# Antibody Fv variants against an Actinomycetes glutaredoxin domain-containing protein

Target, a glutaredoxin domain-containing protein from Actinomycetes: MSSESATIDFYGASWCGDCRRAQALLEHYGVDFTYHDIDASDDDKNTAIELSGRPNIPVLRFPDGSVLTEPSNPLLNEKLTELGMI

Starting Fv: VH: EVQLVQSGAEVKKPGASVKVSCKASGYTSTDYAIHWVRQAPGQGLEWIGGIVLGRSRTKYRQKFQGRVTMTADTSTSTVYMELSSLRSEDTAVYYCARLYDAFAVISPDDEPGVWGQGTLVTVSS VL: DVQVTQSPSSLSASVGDRVTITCRSSQSLDDPVGINTLSWYLHKPGKAPQLLIYEASKRASGVPDRFSGSGSGTDFTLTISSLQPEDFATYYCMQNFGGYYTFGQGTKVEIK

Predicted structure:
């Protein structure tokens, strides 16, 4: 167990279409998440890279400590279902 | 008013590289994606990849990974697609385009479906 | 990768005919928020492709009412209710699932 959080940690940027798409899914279901703007914080940018091993965004860290990088909405939907968050 | 204007036709030998340019005008932002699509003679349209202009973030179709490089110059609003190790089957018209994406950054001058005029690349011995 | 396959590869029709073209995806294109990633393009030789339909069923600006799109999941349809002389062209479906784009192989609509 690398890290625990009560909510999803979402690492993204406003210019990123994949980030906007994933965020829209979370908001559609009313799922709580903490948004980390990687353009506003070098610490958040570095944390996102450390979590996924690459600079790609979005990076989502879930309450079970698992991480998804650039997930499709169907994949994200499946993950949320598995965790009982929807 | 949004336009994509491409560089002229190229003739190349097998094994060479080609670099095609696409100049975007009429946009007020650089946070948009330009995609490259080609059509070989007698074939359909094939997506190669895309680049977010202001961020130089790229996505390539797996088939082209390792042979294609897309870059951008935000000061001139120009993107470039370079395809290396050319083969005869790379003969095609290459288009740059704004493809539809429901989650793209929205701006008043964002018009999906704008395509460049196409650039013929001929690969022959 | 998600693949899309069109049917038929070509067809012959007369002005005034109803034309139906289908597009099948190798996996579902349904998005849980209800946004579908399937688009339709028209392409004539010597011209750039033209967007006709986006999000499976929405007509692009300036596209006539005779063009309509429908479908969900893996099966999509472009319908031209009354074919006009300017509609003889090749039609492509396109998907952008996960930010990766794939075109169908095309359907050539020819004059009978």
């Amino acid at each position: 167990m690398s890290s625990e959080s009560a909510t999803i940690d979402f690492y993204g940027a406003s210019w990123c279409g994949d980030c906007r798409r994933a965020q829209a899914l979370l908001e559609h279901y009313g799922v709580d998440f903490t948004y980390h703007d990687i353009d506003a914080s070098d610490d958040d940018k570095n944390t996102a890279i450390e979590l996924s091993g690459r600079p790609n965004i979005p990076v989502l860290r879930f309450p079970d400590g698992s991480v998804l990088t650039e997930p499709s909405n169907p994949l994200l939907n499946e993950k949320l279902t598995e965790l009982g968050m929807i | 008013e949004v336009q994509l204007v491409q560089s002229g036709a190229e003739v190349k030998k097998p094994g060479a590289s080609v670099k095609v340019s696409c100049k975007a005008s009429g946009y007020t932002s650089t946070d948009y994606a330009i995609h490259w699509v080609r059509q070989a003679p007698g074939q359909g349209l094939e997506w190669i990849g895309g680049i977010v202009l202001g961020r130089s973030r790229t996505k390539y179709r797996q088939k082209f990974q390792g042979r294609v490089t897309m870059t951008a110059d935000t000061s001139t609003s120009t993107v470039y697609m370079e395809l290396s190790s050319l083969r005869s089957e790379d003969t095609a018209v290459y288009y740059c385009a704004r493809l539809y994406d429901a989650f793209a950054v929205i701006s008043p001058d964002d018009e999906p479906g704008v395509w460049g005029q196409g650039t013929l690349v001929t690969v022959s011995s | 990768d998600v693949q899309v396959t069109q049917s038929p590869s070509s067809l012959s029709a007369s002005v005034g005919d109803r034309v139906t073209i289908t597009c099948r995806s190798s996996q579902s294109l349904d998005d849980p928020v209800g946004i579908n990633t399937l688009s339709w393009y028209l392409h004539k030789p010597g011209k750039a492709p033209q967007l006709l339909i986006y999000e499976a069923s929405k007509r692009a600006s300036g596209v006539p009412d005779r063009f309509s799109g429908s479908g969900s999941g893996t099966d999509f349809t472009l319908t031209i209710s009354s074919l006009q002389p300017e509609d003889f062209a090749t039609y492509y479906c396109m998907q952008n699932f996960g930010g990766y784009y794939t075109f169908g192989q095309g359907t050539k609509v020819e004059i009978k």

All structures and binding outcomes described here were predicted by computation, and none came from an assay.

## CDR-H2 and CDR-L1

The first variant carried heavy p.Arg55Ile (numbered sequentially along each chain). In the starting Fv, the initial template, this CDR-H2 arginine lay against target Trp15 and formed a salt bridge with target Asp39. Were the binder to take on this substitution, the predicted result would be a large loss of binding. The variant could not be placed reliably on the target, but isoleucine's inability to pair with an aspartate offered a likely explanation.

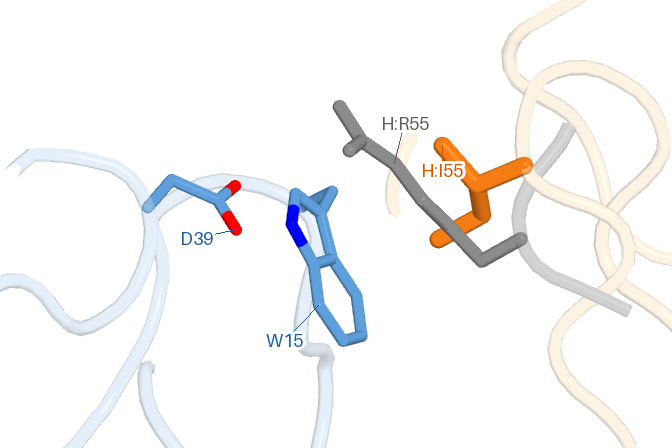
Heavy p.Arg55Ile, with the old side chain in gray, the new one in orange and target Trp15 and Asp39 in blue. The close-ups each come from a single predicted structure, whose polar contacts are dashed; the text follows the consensus of the predictions, so the two can differ.

Light p.Pro32Leu replaced a CDR-L1 proline that rested on the target's helical residues Leu25, Tyr29, Asn73 and Asn77. If it were made, binding would probably be compromised. No dependable pose emerged, so any role for proline in shaping the loop remained conjecture.

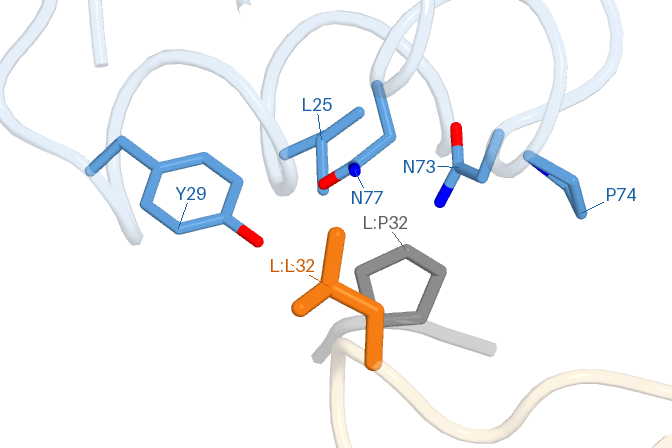
Light p.Pro32Leu, laid onto the earlier design's pose, with target Leu25, Tyr29, Asn73, Pro74 and Asn77.

The next variant combined heavy p.Arg57Tyr + light p.Thr37Tyr. Heavy Arg57 had touched target Trp15, hydrogen-bonded to the target Ile57 backbone and paired with target Glu70, whereas light Thr37 had no persistent contact. Much tighter binding was computed for the pair, and this variant became the template.

Heavy Tyr57 kept the Trp15 contact and the backbone bond, packed against target Asn56 and Ile57, and hydrogen-bonded to that asparagine. Light Tyr37 reached target Arg21. Further hydrogen bonds joined the heavy Thr58 backbone to target Asn56, and light Tyr100 to target Glu70. The aromatic rings plausibly filled the interface more fully, although neither substitution could be credited alone.

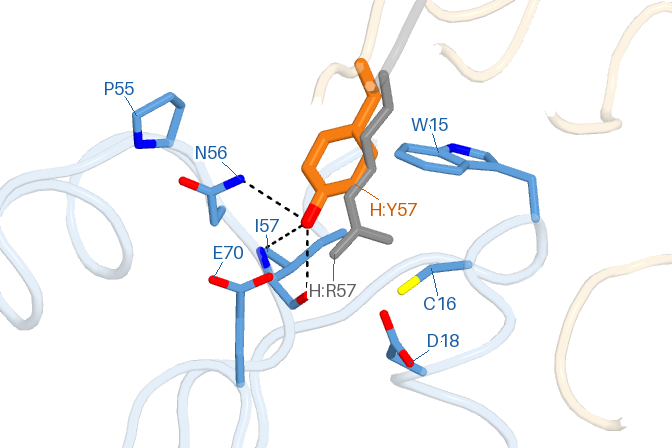
Heavy p.Arg57Tyr among target residues including Trp15, Asn56, Ile57 and Glu70.

Light p.Asp30Glu lengthened a CDR-L1 side chain that only grazed target Pro74. The resulting complex was predicted to be far looser than with the template. Glutamate made no lasting contact with the target, and the contacts did not explain so large an effect.

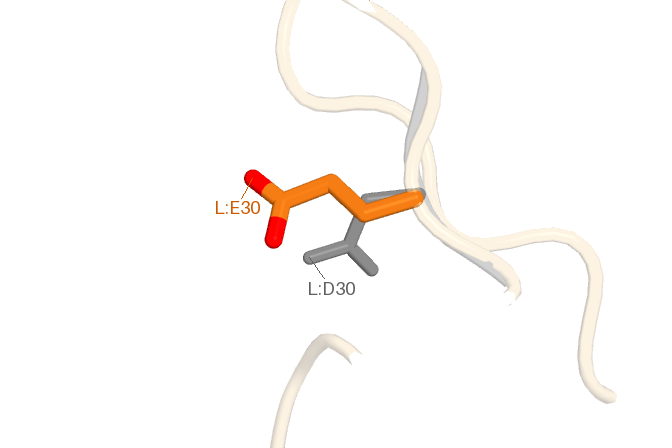
Light p.Asp30Glu, with no target residue near enough to be drawn.

## Target Trp15 and the neighbouring helix

Heavy p.Asp31Val altered a CDR-H1 residue that leaned on target Trp15. Were the binder to adopt it, essentially no change in binding would be expected, and the template was kept. Valine met the same tryptophan, although the heavy Thr58 backbone bond to target Asn56 disappeared. Packing at this position apparently did not require a charge.

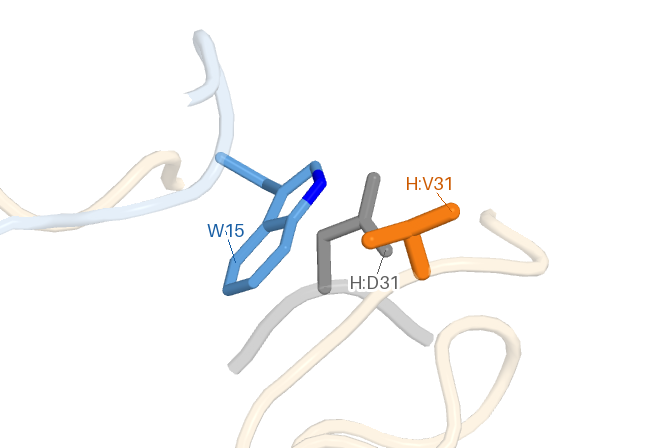
Heavy p.Asp31Val beside target Trp15.

Heavy p.Arg55Ile was then made in the tyrosine-bearing template, where the arginine still engaged target Trp15 and Asp39. With this substitution, modelled binding was severely compromised. Isoleucine stayed against the tryptophan but lost the salt bridge. New contacts from light Phe97 to target Asn73 and from the light Gly99 backbone to target Asp18 evidently did not make up for the missing charge pair.

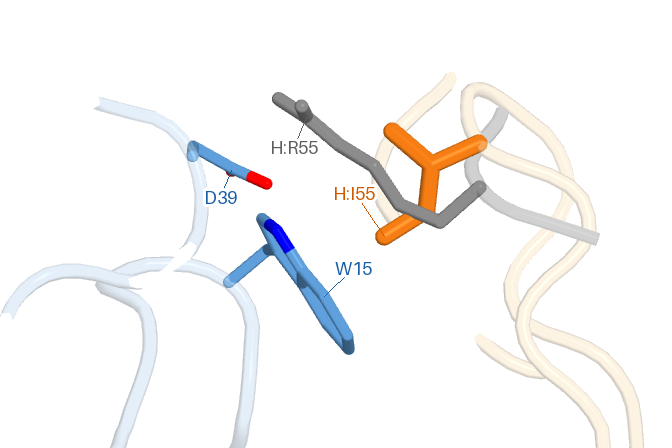
Heavy p.Arg55Ile with target Trp15 and Asp39.

Heavy p.Tyr57Val + p.Phe103Asp removed the CDR-H2 ring that met target Trp15, Asn56 and Ile57, and the CDR-H3 ring that lay on target Gly17 and Arg21. Far weaker binding was computed, and the variant's position on the target was uncertain. Lost aromatic packing was a plausible cause, but the effect could not be divided between the substitutions.

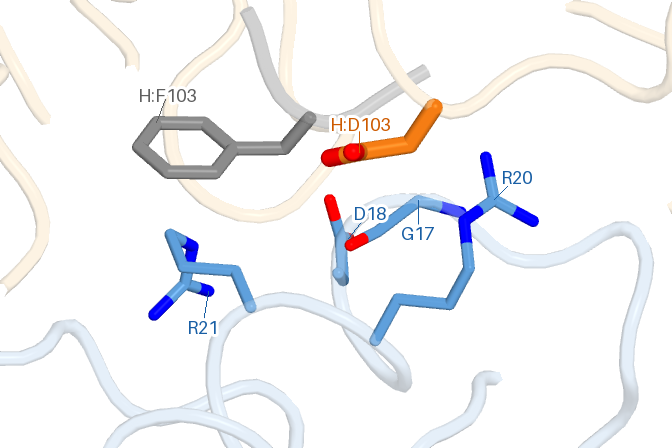
Heavy p.Phe103Asp with target Gly17, Asp18, Arg20 and Arg21.

Light p.Asp30Glu + p.Pro32Phe changed the aspartate near target Pro74 and the proline, which in this template touched target Leu25 and Asn77. The complex was predicted to be looser than with the template. Glutamate again found no stable partner, while phenylalanine settled on target Ala24, Leu25 and His28. Light Asp31 lost its hydrogen bond to target Asn73, light Val33 left target His28, and light Phe97 gained contact with target Asn73. Because the glutamate alone had fared worse, phenylalanine could not be blamed and may even have offset part of the loss.

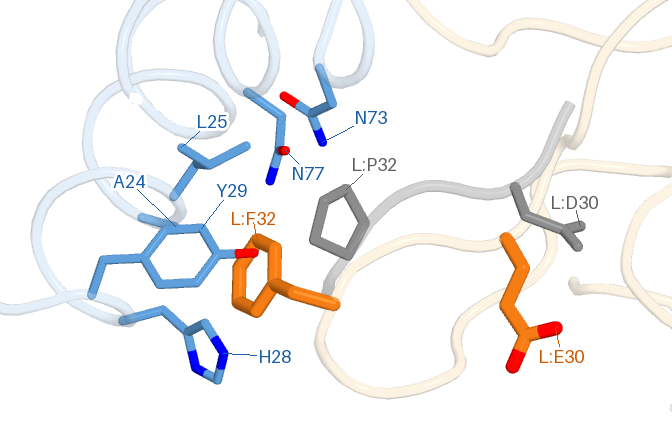
Light p.Asp30Glu + p.Pro32Phe with target Ala24, Leu25, His28, Tyr29, Asn73 and Asn77.

## CDR-L3 and the heavy-chain loops

Light p.Gly98Asp added a side chain in CDR-L3, where glycine had brushed target Asp18, Glu70 and Ser72. Were the binder to take it on, the predicted result would be improved binding, and the variant became the template. Aspartate made only marginal contact with target Asp18, Arg21 and Ser72. Attraction to the arginine may have helped, but the contacts gave no firm explanation.

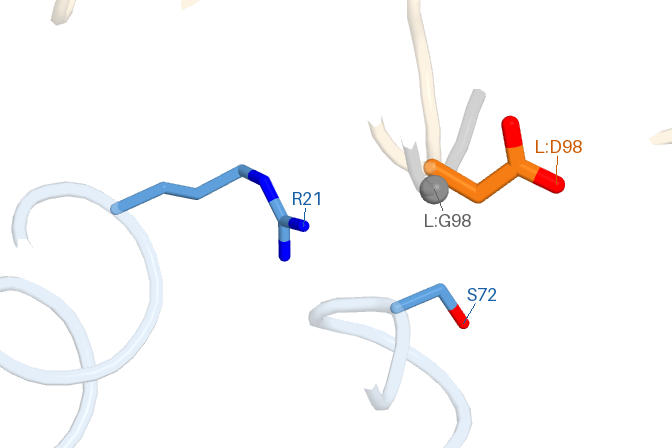
Light p.Gly98Asp with target Arg21 and Ser72.

Heavy p.Tyr57Val + p.Thr58Asn replaced the tyrosine that contacted target Trp15, Asn56 and Ile57, together with a threonine at the edge of target Asn56. If both were made, predicted binding would be greatly compromised. Valine reached only the tryptophan, and the new asparagine held no steady contact. Light Val33, Phe97 and Tyr100 also lost interactions with target Leu25, Ser72 and Glu70, respectively. Valine lacks tyrosine's reach and hydroxyl, which may have mattered, although its effect was again not isolated.

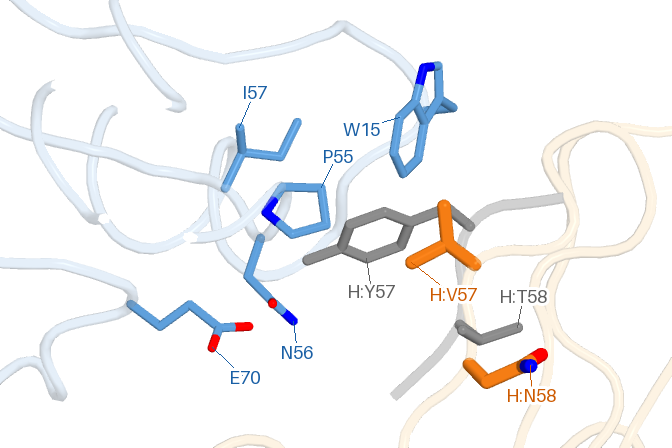
Heavy p.Tyr57Val + p.Thr58Asn with target Trp15, Pro55, Asn56, Ile57 and Glu70.

Heavy p.Phe103Asn exchanged a ring that now covered target Gly17, Arg20, Arg21 and Ala24 for a small amide. Weaker binding was computed for this variant. Asparagine preserved a backbone hydrogen bond to target Arg20 but packed only against target Gly17 and Arg21. Elsewhere, heavy Tyr57 lost its bond to target Asn56, and light Asp31 and Val33 lost packing with target Asn73 and Leu25, respectively. This helix seemed to favor a broad side chain able to cover its small residues and arginine stems.

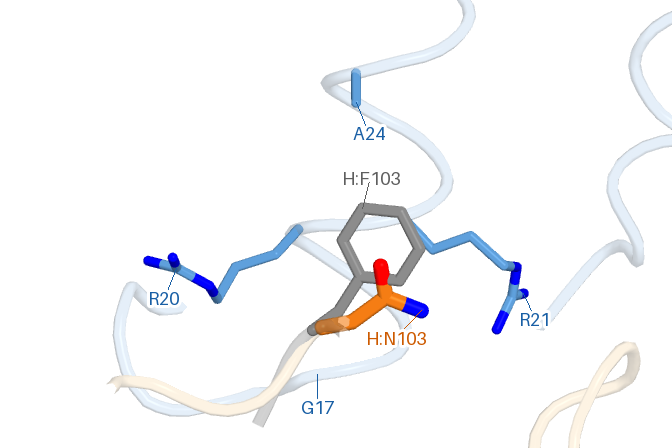
Heavy p.Phe103Asn with target Gly17, Arg20, Arg21 and Ala24.

Light p.Tyr100Arg replaced a CDR-L3 tyrosine that lay against target Glu70 and hydrogen-bonded to it. The modelled complex was looser than with the template. Arginine formed a salt bridge with the glutamate and light Asp98 settled on target Ser72, but the ring's packing was gone. The same outlying contacts to target Asn56, Asn73 and Leu25 were lost as in the preceding variant. A flexible charge pair was apparently a poor exchange for a packed, hydrogen-bonded ring.

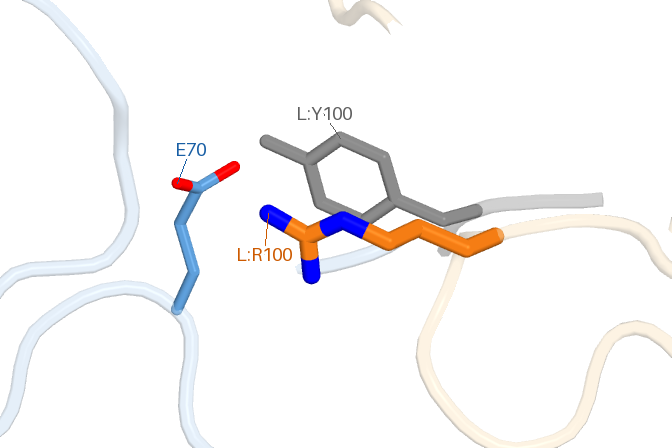
Light p.Tyr100Arg beside target Glu70.

Heavy p.Arg55Met put a long, neutral side chain where arginine met target Trp15 and Asp39. Were the binder to carry it, a large loss of binding would be expected. Like isoleucine, methionine kept the tryptophan contact without the salt bridge. No other contacts changed, which strengthened the inference that this position depended on its charge.

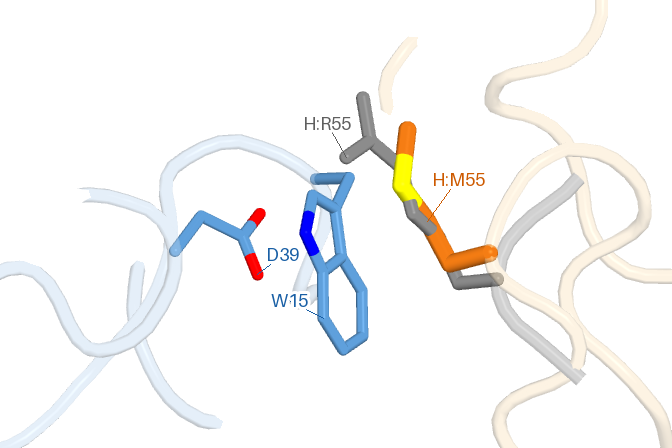
Heavy p.Arg55Met with target Trp15 and Asp39.

Heavy p.Lys59Leu removed a CDR-H2 lysine that formed salt bridges with target Asp18 and Glu70. If it were made, predicted binding would be severely compromised. Leucine did not engage the target, and the outlying contacts to target Asn56, Asn73 and Leu25 again lapsed. A new salt bridge between heavy Asp101 and target Arg21 did not compensate, suggesting that the target's acidic patch needed a positive partner.

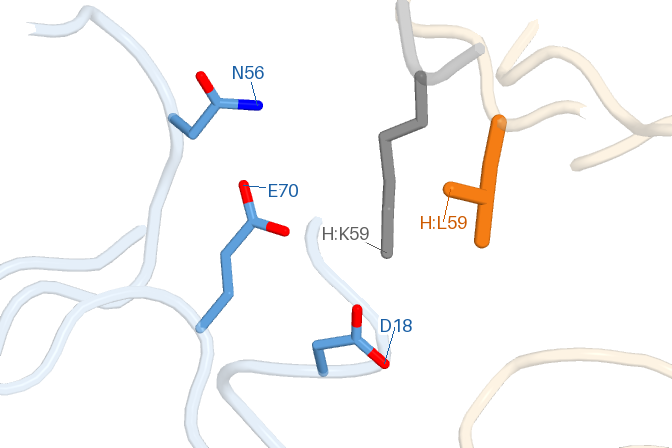
Heavy p.Lys59Leu with target Asp18, Asn56 and Glu70.

## Contacts along the target helices

Light p.Phe97Leu changed a CDR-L3 residue resting on target Ser72 and Pro74, where a loop entered a helix. Tighter binding was computed, and this variant became the template. Leucine retained those contacts, while light Asp98 packed against target Ser72 and light Val33 lost touch with target His28. The smaller hydrophobic side chain may have let CDR-L3 sit closer.

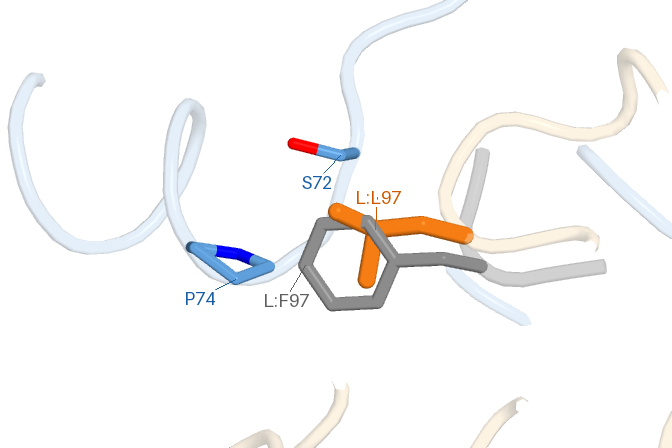
Light p.Phe97Leu with target Ser72 and Pro74.

Light p.Pro32Val replaced the proline, which now touched target Leu25 and made a backbone hydrogen bond to target His28. The complex was predicted to be looser than with the template. Valine reached target Leu25, Asn73, Pro74 and Asn77, and light Asp31 and Val33 gained contacts with target Asn73 and His28, respectively. However, the proline's hydrogen bond vanished, as did the heavy Tyr57 bond to target Asn56 and heavy Phe103 packing on target Gly17 and Arg20. Local gains may have come at the expense of the heavy chain's fit.

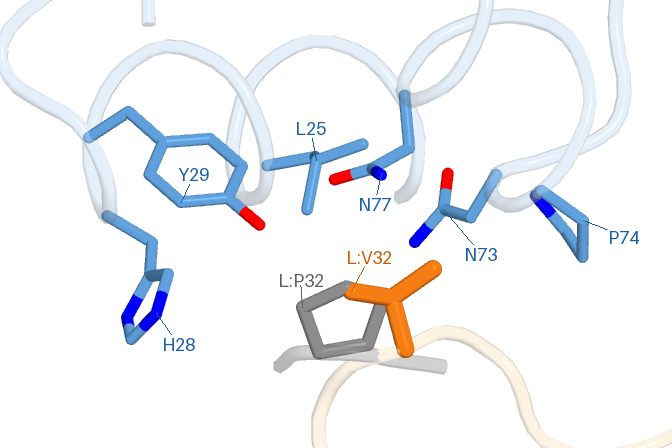
Light p.Pro32Val with target Leu25, His28, Tyr29, Asn73, Pro74 and Asn77.

Heavy p.Phe103Tyr added a hydroxyl to the ring covering target Gly17, Arg20, Arg21 and Ala24. Were the binder to take it on, predicted binding would be about the same, and the template was retained. Tyrosine reproduced the packing and the backbone bond to target Arg20, while light Val33 regained target His28. The ring itself appeared to be what mattered.

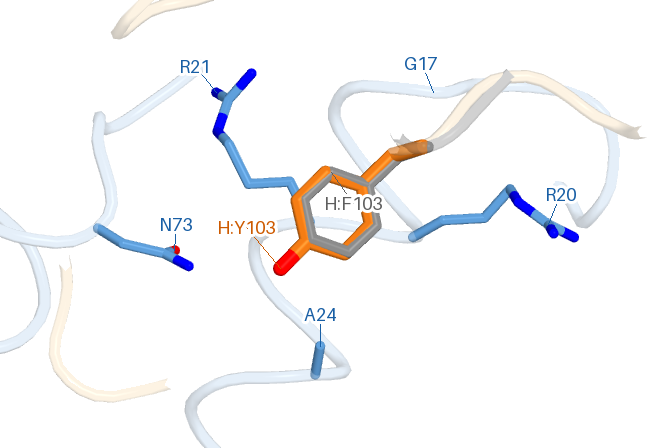
Heavy p.Phe103Tyr with target Gly17, Arg20, Arg21, Ala24 and Asn73.

Light p.Leu97Glu + p.Tyr100Thr altered the leucine on target Ser72 and Pro74 and the tyrosine bonded to target Glu70. If both were made, binding would be expected to suffer greatly. The new glutamate touched only target Pro74, and threonine made no stable contact. Light Val33 regained target His28, but heavy Thr58 lost its backbone bond to target Asn56, and light Asp98 its packing on target Ser72. Either a charge in a nonpolar contact or the missing ring could have been responsible.

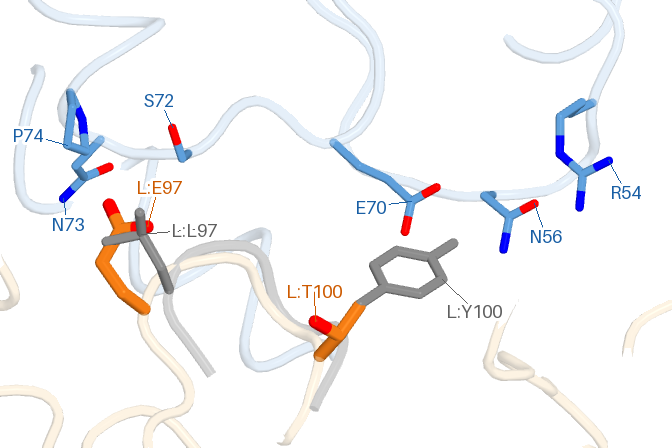
Light p.Leu97Glu + p.Tyr100Thr with target residues including Asn56, Glu70, Ser72 and Pro74.

## The interface as a whole

The best design carried heavy p.Arg57Tyr and light p.Thr37Tyr + p.Phe97Leu + p.Gly98Asp. It was predicted to bind far better than the starting Fv, and its interface was modelled with confidence.

Final Fv: VH: EVQLVQSGAEVKKPGASVKVSCKASGYTSTDYAIHWVRQAPGQGLEWIGGIVLGRSYTKYRQKFQGRVTMTADTSTSTVYMELSSLRSEDTAVYYCARLYDAFAVISPDDEPGVWGQGTLVTVSS VL: DVQVTQSPSSLSASVGDRVTITCRSSQSLDDPVGINYLSWYLHKPGKAPQLLIYEASKRASGVPDRFSGSGSGTDFTLTISSLQPEDFATYYCMQNLDGYYTFGQGTKVEIK

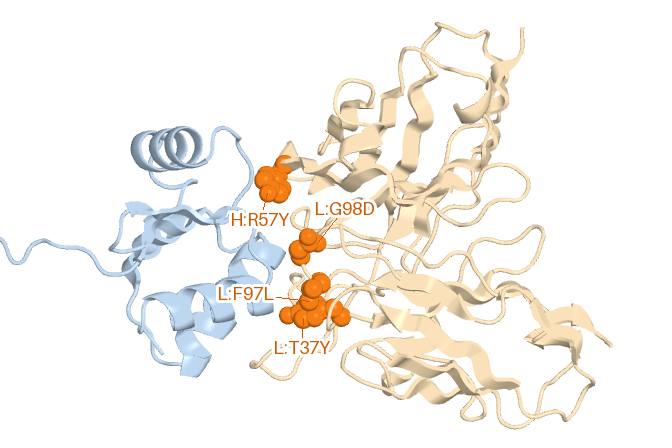
The final complex, with the target in pale blue, the binder in pale orange and side chains that differ from the start as orange spheres.

The predictions favored positive charges in CDR-H2, with heavy Arg55 facing target Asp39 and heavy Lys59 facing target Asp18. They also favored aromatic rings: phenylalanine or tyrosine at heavy 103 across the helix bearing target Arg20 and Arg21, and tyrosine at light 100 against target Glu70. Tyrosines at heavy 57, on the target's Asn56 loop, and light 37, on target Arg21, were favored as a pair. Near target Ser72, leucine was preferred to phenylalanine at light 97, and aspartate to glycine at light 98. Heavy 31 accepted either aspartate or valine against target Trp15.

The predictions argued against neutral replacements at heavy 55 or 59, a small polar residue at heavy 103, arginine at light 100, glutamate at light 30, and leucine or valine in place of light Pro32. Valine at heavy 57 and glutamate at light 97 were suspect, though each appeared only alongside another substitution. A new salt bridge or broader local packing did not ensure better predicted binding when established contacts elsewhere gave way.